Mutating a minibinder against a CheW-like protein

The target is a CheW-like domain-containing protein from Endozoicomonas.

Target sequence: MAGSSEQAESGSLKSRLIPMQQKPLLLPASCIADVVDYSRPSGGNMENRWYLGEIEWRGQTIPLISFERINGGRFADFSATARIAVMHSVTGNEQLPFYGIVIQGIPQEMEVLAGDIRPMPETESTTGAAETSRVIVREIPAAIPDLSQLEQKLVELEGQY

Starting binder: MLDEEELFRILVILLRLVERSIRAQERVGGGPSSRDEAEAFREAMSDRFRENRDEFEEVLRRR

Structure prediction before any mutation:
């Protein structure tokens, strides 16, 4: 159902379609504080291979994670196009104001209307362990990540002695 | 085969992400323009689902 009725009070949402190794992630632009070149993290954890270590960003040390490894995927090698999306914490934990997610390129900016999104049919998709939803946005298959789950895993890791 | 229930859940998830990230931005001095955008999106969502609002809210409570 195409329509121009959205001109009044339509309320598009500035979003980012974030390239990943398997399928892009869809997130509101406000979730991303910065996108920077990949830098080699320090202090990775062999017991928790999704935790890649820490990087320096704007004079702060922030954790860096692999979404794919949390999502239930295989180990994914980083490509020459790797970048880091620096995320605002959506759980409001003062001890975790920012964290980085390795991404595979430059996020595409997209102003998304409610009518641009459809649920992905159940017959075509199995939702990953760290996804809230799979969607089709303007014909592009994408996933919405469960950011609260990612942040909880980081908090739990830091709480161990 | 339009799944209005699932679409509504997806839009609620996106709205919650916007609201929480705006709060995080405000803690570090974020701009007010993101707030206006969030309110406009909320209004568009409310209009789209007005006729079925009670039904969808009940589904969200059940999870």

All structures here are computed models of target and binder, and all binding outcomes are predicted from them, not measured.

Problem 1. How does the starting binder fare with L14→A, L17→M, R27→Q and E43→Q? Solution. It comes out far behind in the prediction, with no reliable placement on the target. Originally, binder L14 rests against target P28 and I144, and binder L17 against target P28, V90 and L147. Alanine probably leaves a hollow in this hydrophobic patch, though no mutation is tested alone.

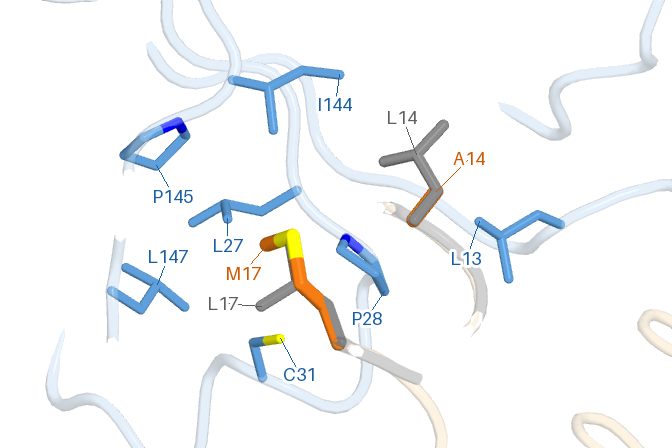
L17→M and L14→A, with old side chains gray, new ones orange, and target residues, including P28, I144 and L147, blue. Here and below, any dashes link polar atoms that lie close in one sampled model; some don't hold up in repeat predictions, and the text doesn't count them.

Problem 2. What do E6→G, L17→A, R27→Y and E37→Y do to the starting binder? Solution. They are predicted to diminish binding greatly. The new contacts are uncertain, but the replaced residues meet target P119, the P28 patch, G92 and the L13–K14 segment, respectively. Lost packing and a helix-loosening glycine could both contribute.

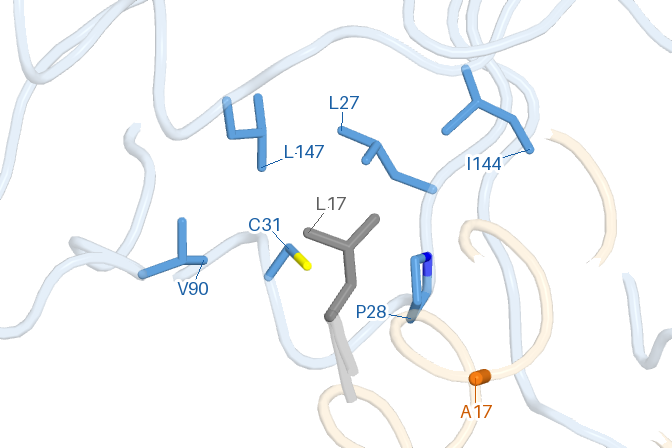
L17→A, overlaid on the earlier pose, with target P28, V90 and L147.

Problem 3. What follows from S21→A and Q25→E? Solution. Predicted binding hardly changes, so the start remains the running best. Both positions give up hydrogen bonds to target S30, while A21 still touches target S30 and C31, and E25 target H88. Those bonds therefore seem dispensable.

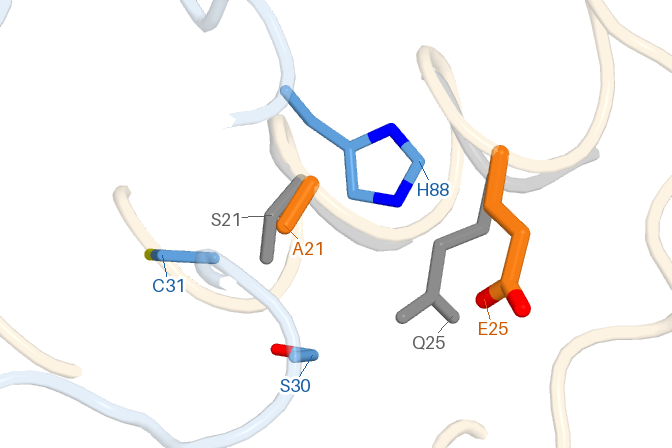
S21→A and Q25→E beside target S30, C31 and H88.

Problem 4. How does a design with D3→E and A24→R compare? Solution. It comes out about level in the prediction and is not kept. Binder E3 reaches target P119, while position 24 trades target H88 for glancing contact with target N93, E94 and P97. New hydrogen bonds, from binder S21 to the target S30 backbone and binder Q25 to target H88, bring no evident net gain.

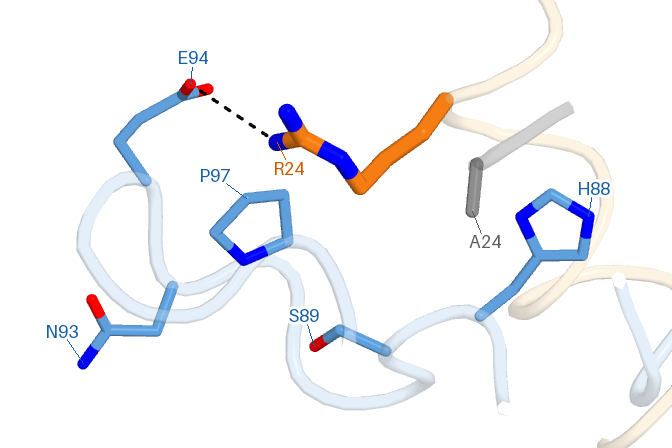
A24→R with target H88, N93, E94 and P97.

Problem 5. What is the effect of D3→N, E6→L, I10→G and L14→M? Solution. The design falls far behind in the prediction and cannot be positioned with confidence. In the running best, binder I10 lies against target P119, S133 and V135. Glycine cannot cover this strand surface and favors helices poorly, making it a plausible but unproven cause.

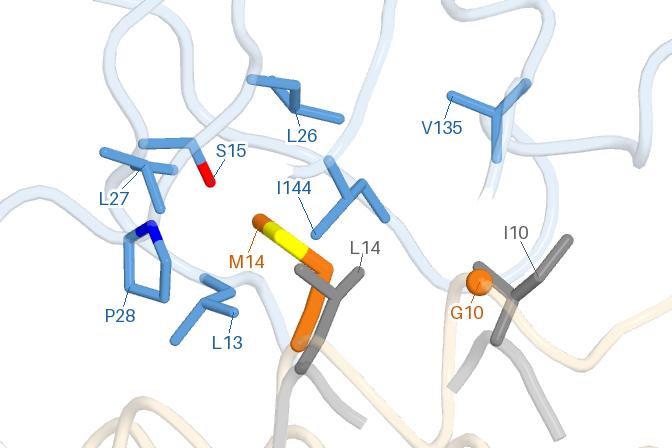
L14→M and I10→G with target P28, V135 and I144.

Problem 6. What happens with I13→T, L17→F, V28→K and A44→I? Solution. These mutations are predicted to diminish binding sharply. The binder sits differently: F17 retains target V90 but loses P28 and L147, and K28 loses the valine's contact with target F98. Binder positions 13 and 44, previously marginal, have no stable partners. Losing hydrophobic contact along the first helix may explain the result.

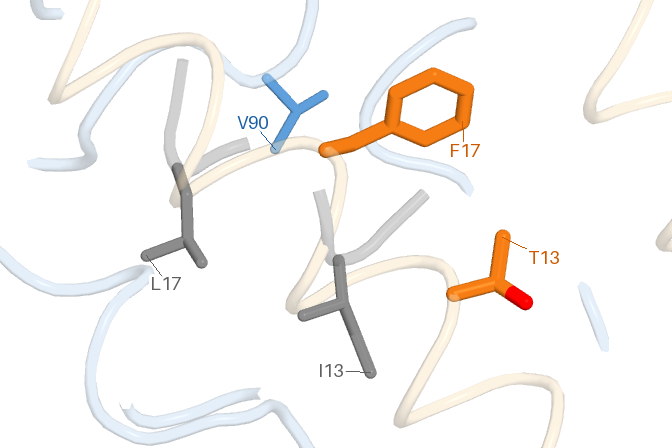
L17→F and I13→T, with the binders superimposed, and target V90.

Problem 7. Where do E6→D, I10→V, L17→F and V18→I leave the design? Solution. It lands far behind in the prediction, without a dependable pose. Each mutation preserves charge or hydrophobicity, but together they reshape the side chains facing target P119, V135, P28 and L13. Shape apparently matters as well as chemical class.

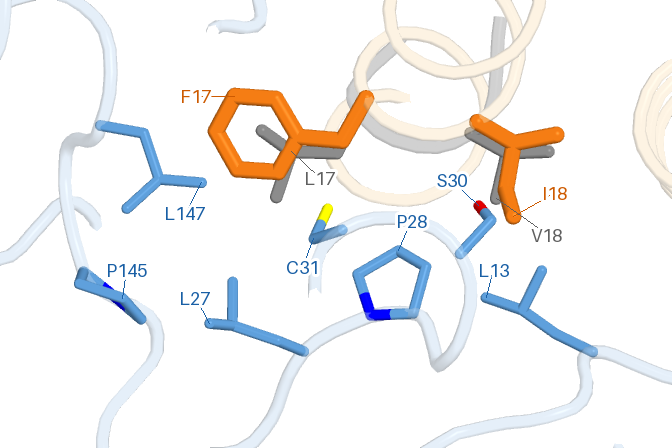
L17→F and V18→I with target L13, P28 and L147.

Problem 8. How do L14→F, A40→R, A44→K and R48→L perform? Solution. Predicted binding stays about the same, and the start is retained. Binder F14 leaves target I144 and spreads across target L13, L26, L27 and P28, suggesting room for a larger hydrophobic group. Binder L48 meets target A114, while R40 and K44 only brush the target loop around G11.

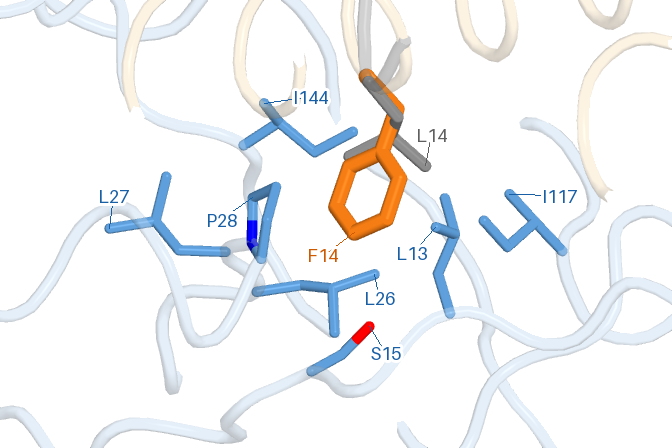
L14→F among target L13, L26, L27, P28 and I144.

Problem 9. What comes of E37→N, A40→G, F41→W and M45→I? Solution. They are predicted to boost binding, and all four enter the running best. Where binder F41 meets only target L13, W41 also reaches target S12, L113, A114 and I117. Binder N37 keeps the hydrogen bond to the target K14 backbone and adds one to that of S12. Elsewhere, binder R9 bonds to the target T132 backbone. Since binder G40 and I45 scarcely engage the target, the broader ring and short amide are the likeliest contributors, although neither is isolated.

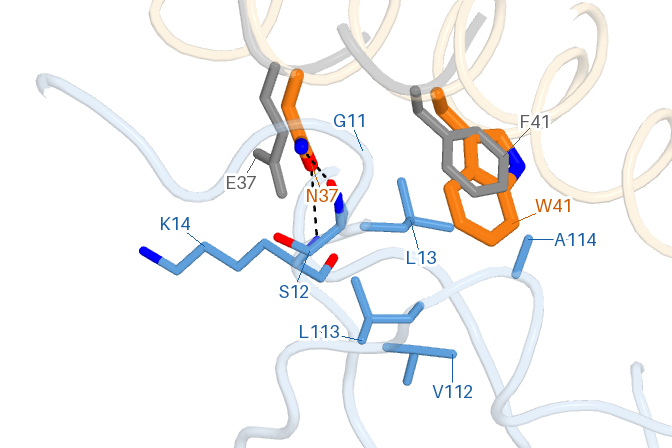
F41→W and E37→N with target S12, L13, K14, L113 and A114.

Problem 10. How does this running best respond to A24→S, Q25→E, R27→E and W41→S? Solution. The prediction puts the design far behind. The binder shifts, S41 makes none of the tryptophan's contacts, and binder L11 loses target A114 and I117. Binder positions 24 and 25 also loosen from target H88. Removing the ring is a likely cause, whereas Q25→E is tolerated in design 3.

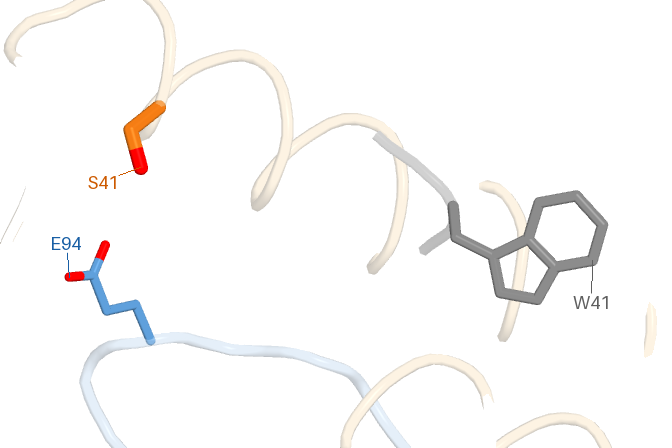
W41→S, with the binders superimposed, and target E94.

Problem 11. What do E6→R and L17→Y yield? Solution. Predicted binding is essentially unchanged, and neither is adopted. Binder R6 keeps target P119, adding a salt bridge to target E122 and a hydrogen bond to the M120 backbone. Binder Y17 retains the leucine's partners and bonds to the backbone of target P145 and L147, so an aromatic ring can fit here. Binder R9 loses its bond to target T132, but the contacts do not clearly explain the tie.

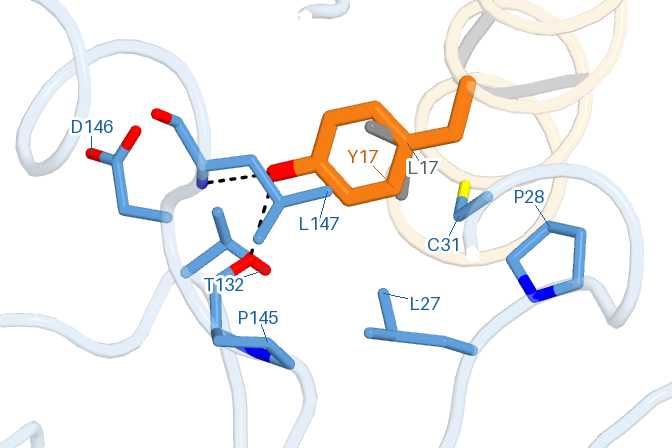
L17→Y with target P28, C31, P145 and L147.

Problem 12. How do V18→E and Q25→S affect the running best? Solution. The design draws roughly level in the prediction and is set aside. Binder E18 still lies against target L13 and P28, suggesting that valine is not essential. Binder S25 keeps target H88 without bonding to target S30. Binder N37 loses its bond to target S12, which thus seems dispensable too.

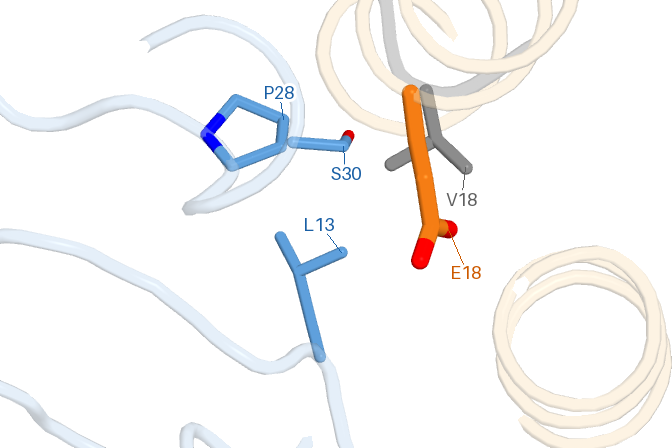
V18→E beside target L13, P28 and S30.

Problem 13. What results from pairing E6→R with V18→A? Solution. The pair comes out ahead in the prediction and joins the running best. Binder R6 again engages target M120 and E122, placing a positive charge near an acidic residue. Binder A18 keeps target P28 but releases L13, and binder Q25 settles against target S30. Because R6 makes the same contacts in design 11 without a gain, either alanine helps here or tyrosine offsets a benefit there.

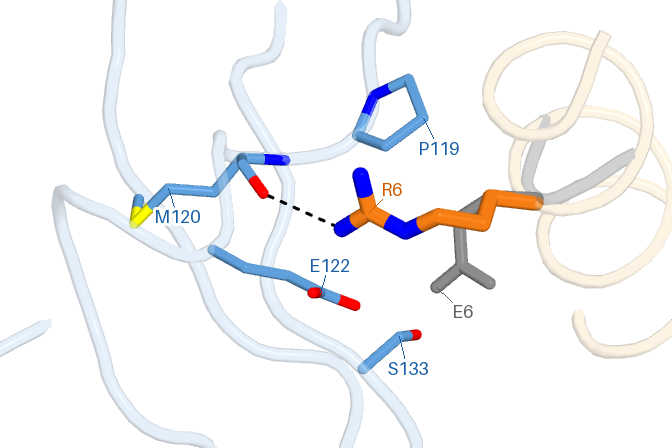
E6→R with target P119, M120 and E122.

Problem 14. How does the updated binder fare with L11→I and W41→L? Solution. The mutations are predicted to diminish binding. Binder L11 contacts target A114 and I117, whereas I11 merely grazes A114. Binder L41 loses the tryptophan's hold on target L13, L113 and A114. Both replacements are hydrophobic, so reach and shape are probably what is missing.

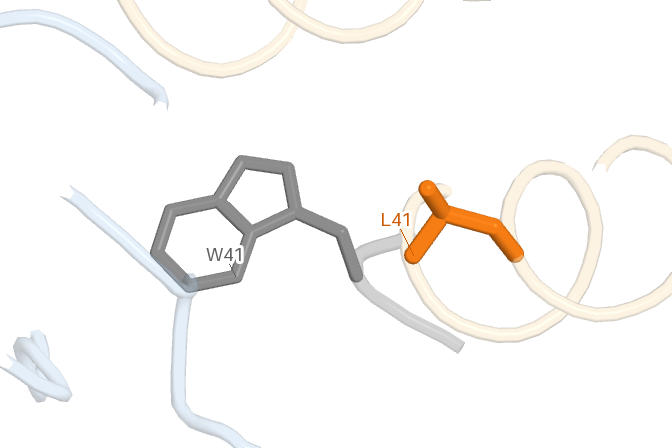
W41→L, with the binders superimposed and no target residues drawn.

Problem 15. What about L7→A and N37→Q? Solution. This design comes out behind in the prediction. Binder A7 loses target I117 and only skims P119, while Q37 bonds to the backbone of target K14 but not S12. Design 12 tolerates losing that bond, which points tentatively to the missing leucine.

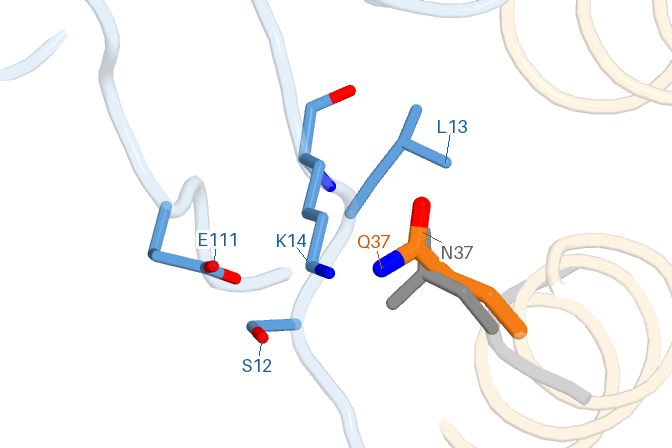
N37→Q with target S12, L13 and K14.

Problem 16. What is the outcome of R6→W, I13→Y, L14→I and L17→M? Solution. Together they are predicted to diminish binding. Binder W6 keeps target P119 but forfeits the links to M120 and E122, and M17 exchanges target V90 for L27. Binder I14 keeps the leucine's partners, and Y13 adds hydrogen bonds to the backbone of target P145 and L147. Losing the arginine may outweigh those additions, though the effects cannot be separated.

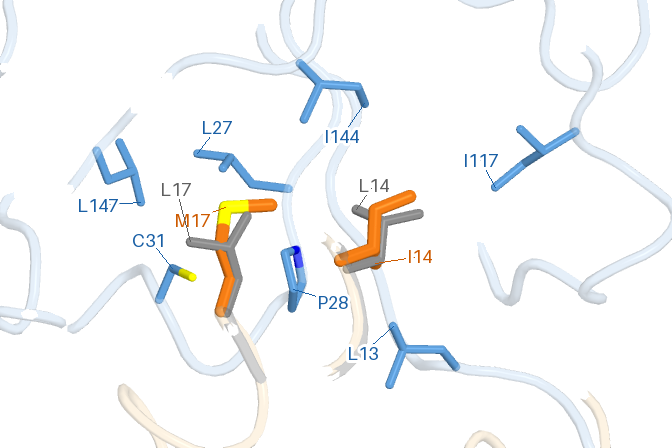
L17→M and L14→I with target L27, P28, I144 and L147.

Design 13 is the overall best, far ahead of the start in the prediction. It carries E6→R, V18→A, E37→N, A40→G, F41→W and M45→I.

Final binder: MLDEERLFRILVILLRLAERSIRAQERVGGGPSSRDNAEGWREAISDRFRENRDEFEEVLRRR

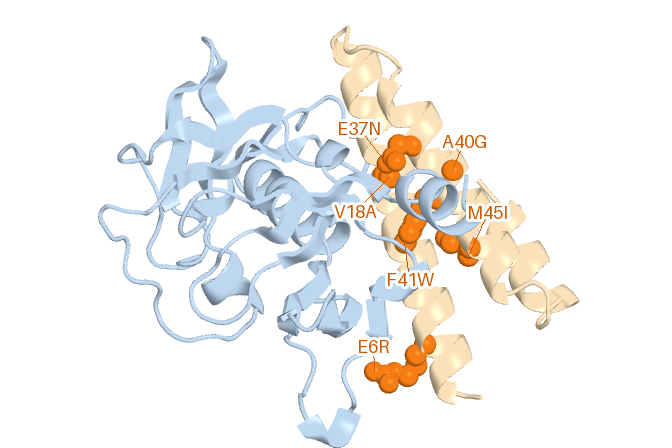
The final complex, with the target pale blue, the binder pale orange and side chains that differ from the start as orange spheres.

The predictions favor a hydrophobic stripe along the binder's first helix: L7, I10 and L11 against target A114, I117, P119 and V135, then binder L14 and L17 around target P28. On the second helix they favor a broad tryptophan at 41, spanning target L13, L113 and A114, alongside an asparagine at 37 that bonds to the target backbone. They also favor arginine at binder position 6, near target E122, when paired with a small alanine at 18.

Designs that shrink binder positions 7, 10 or 41, or put alanine at 14 or 17, all fall behind in the predictions, so these changes look best avoided, although each comes with other mutations. Hydrogen bonds to target S30 appear optional, and extra hydrogen bonds do not reliably boost predicted binding.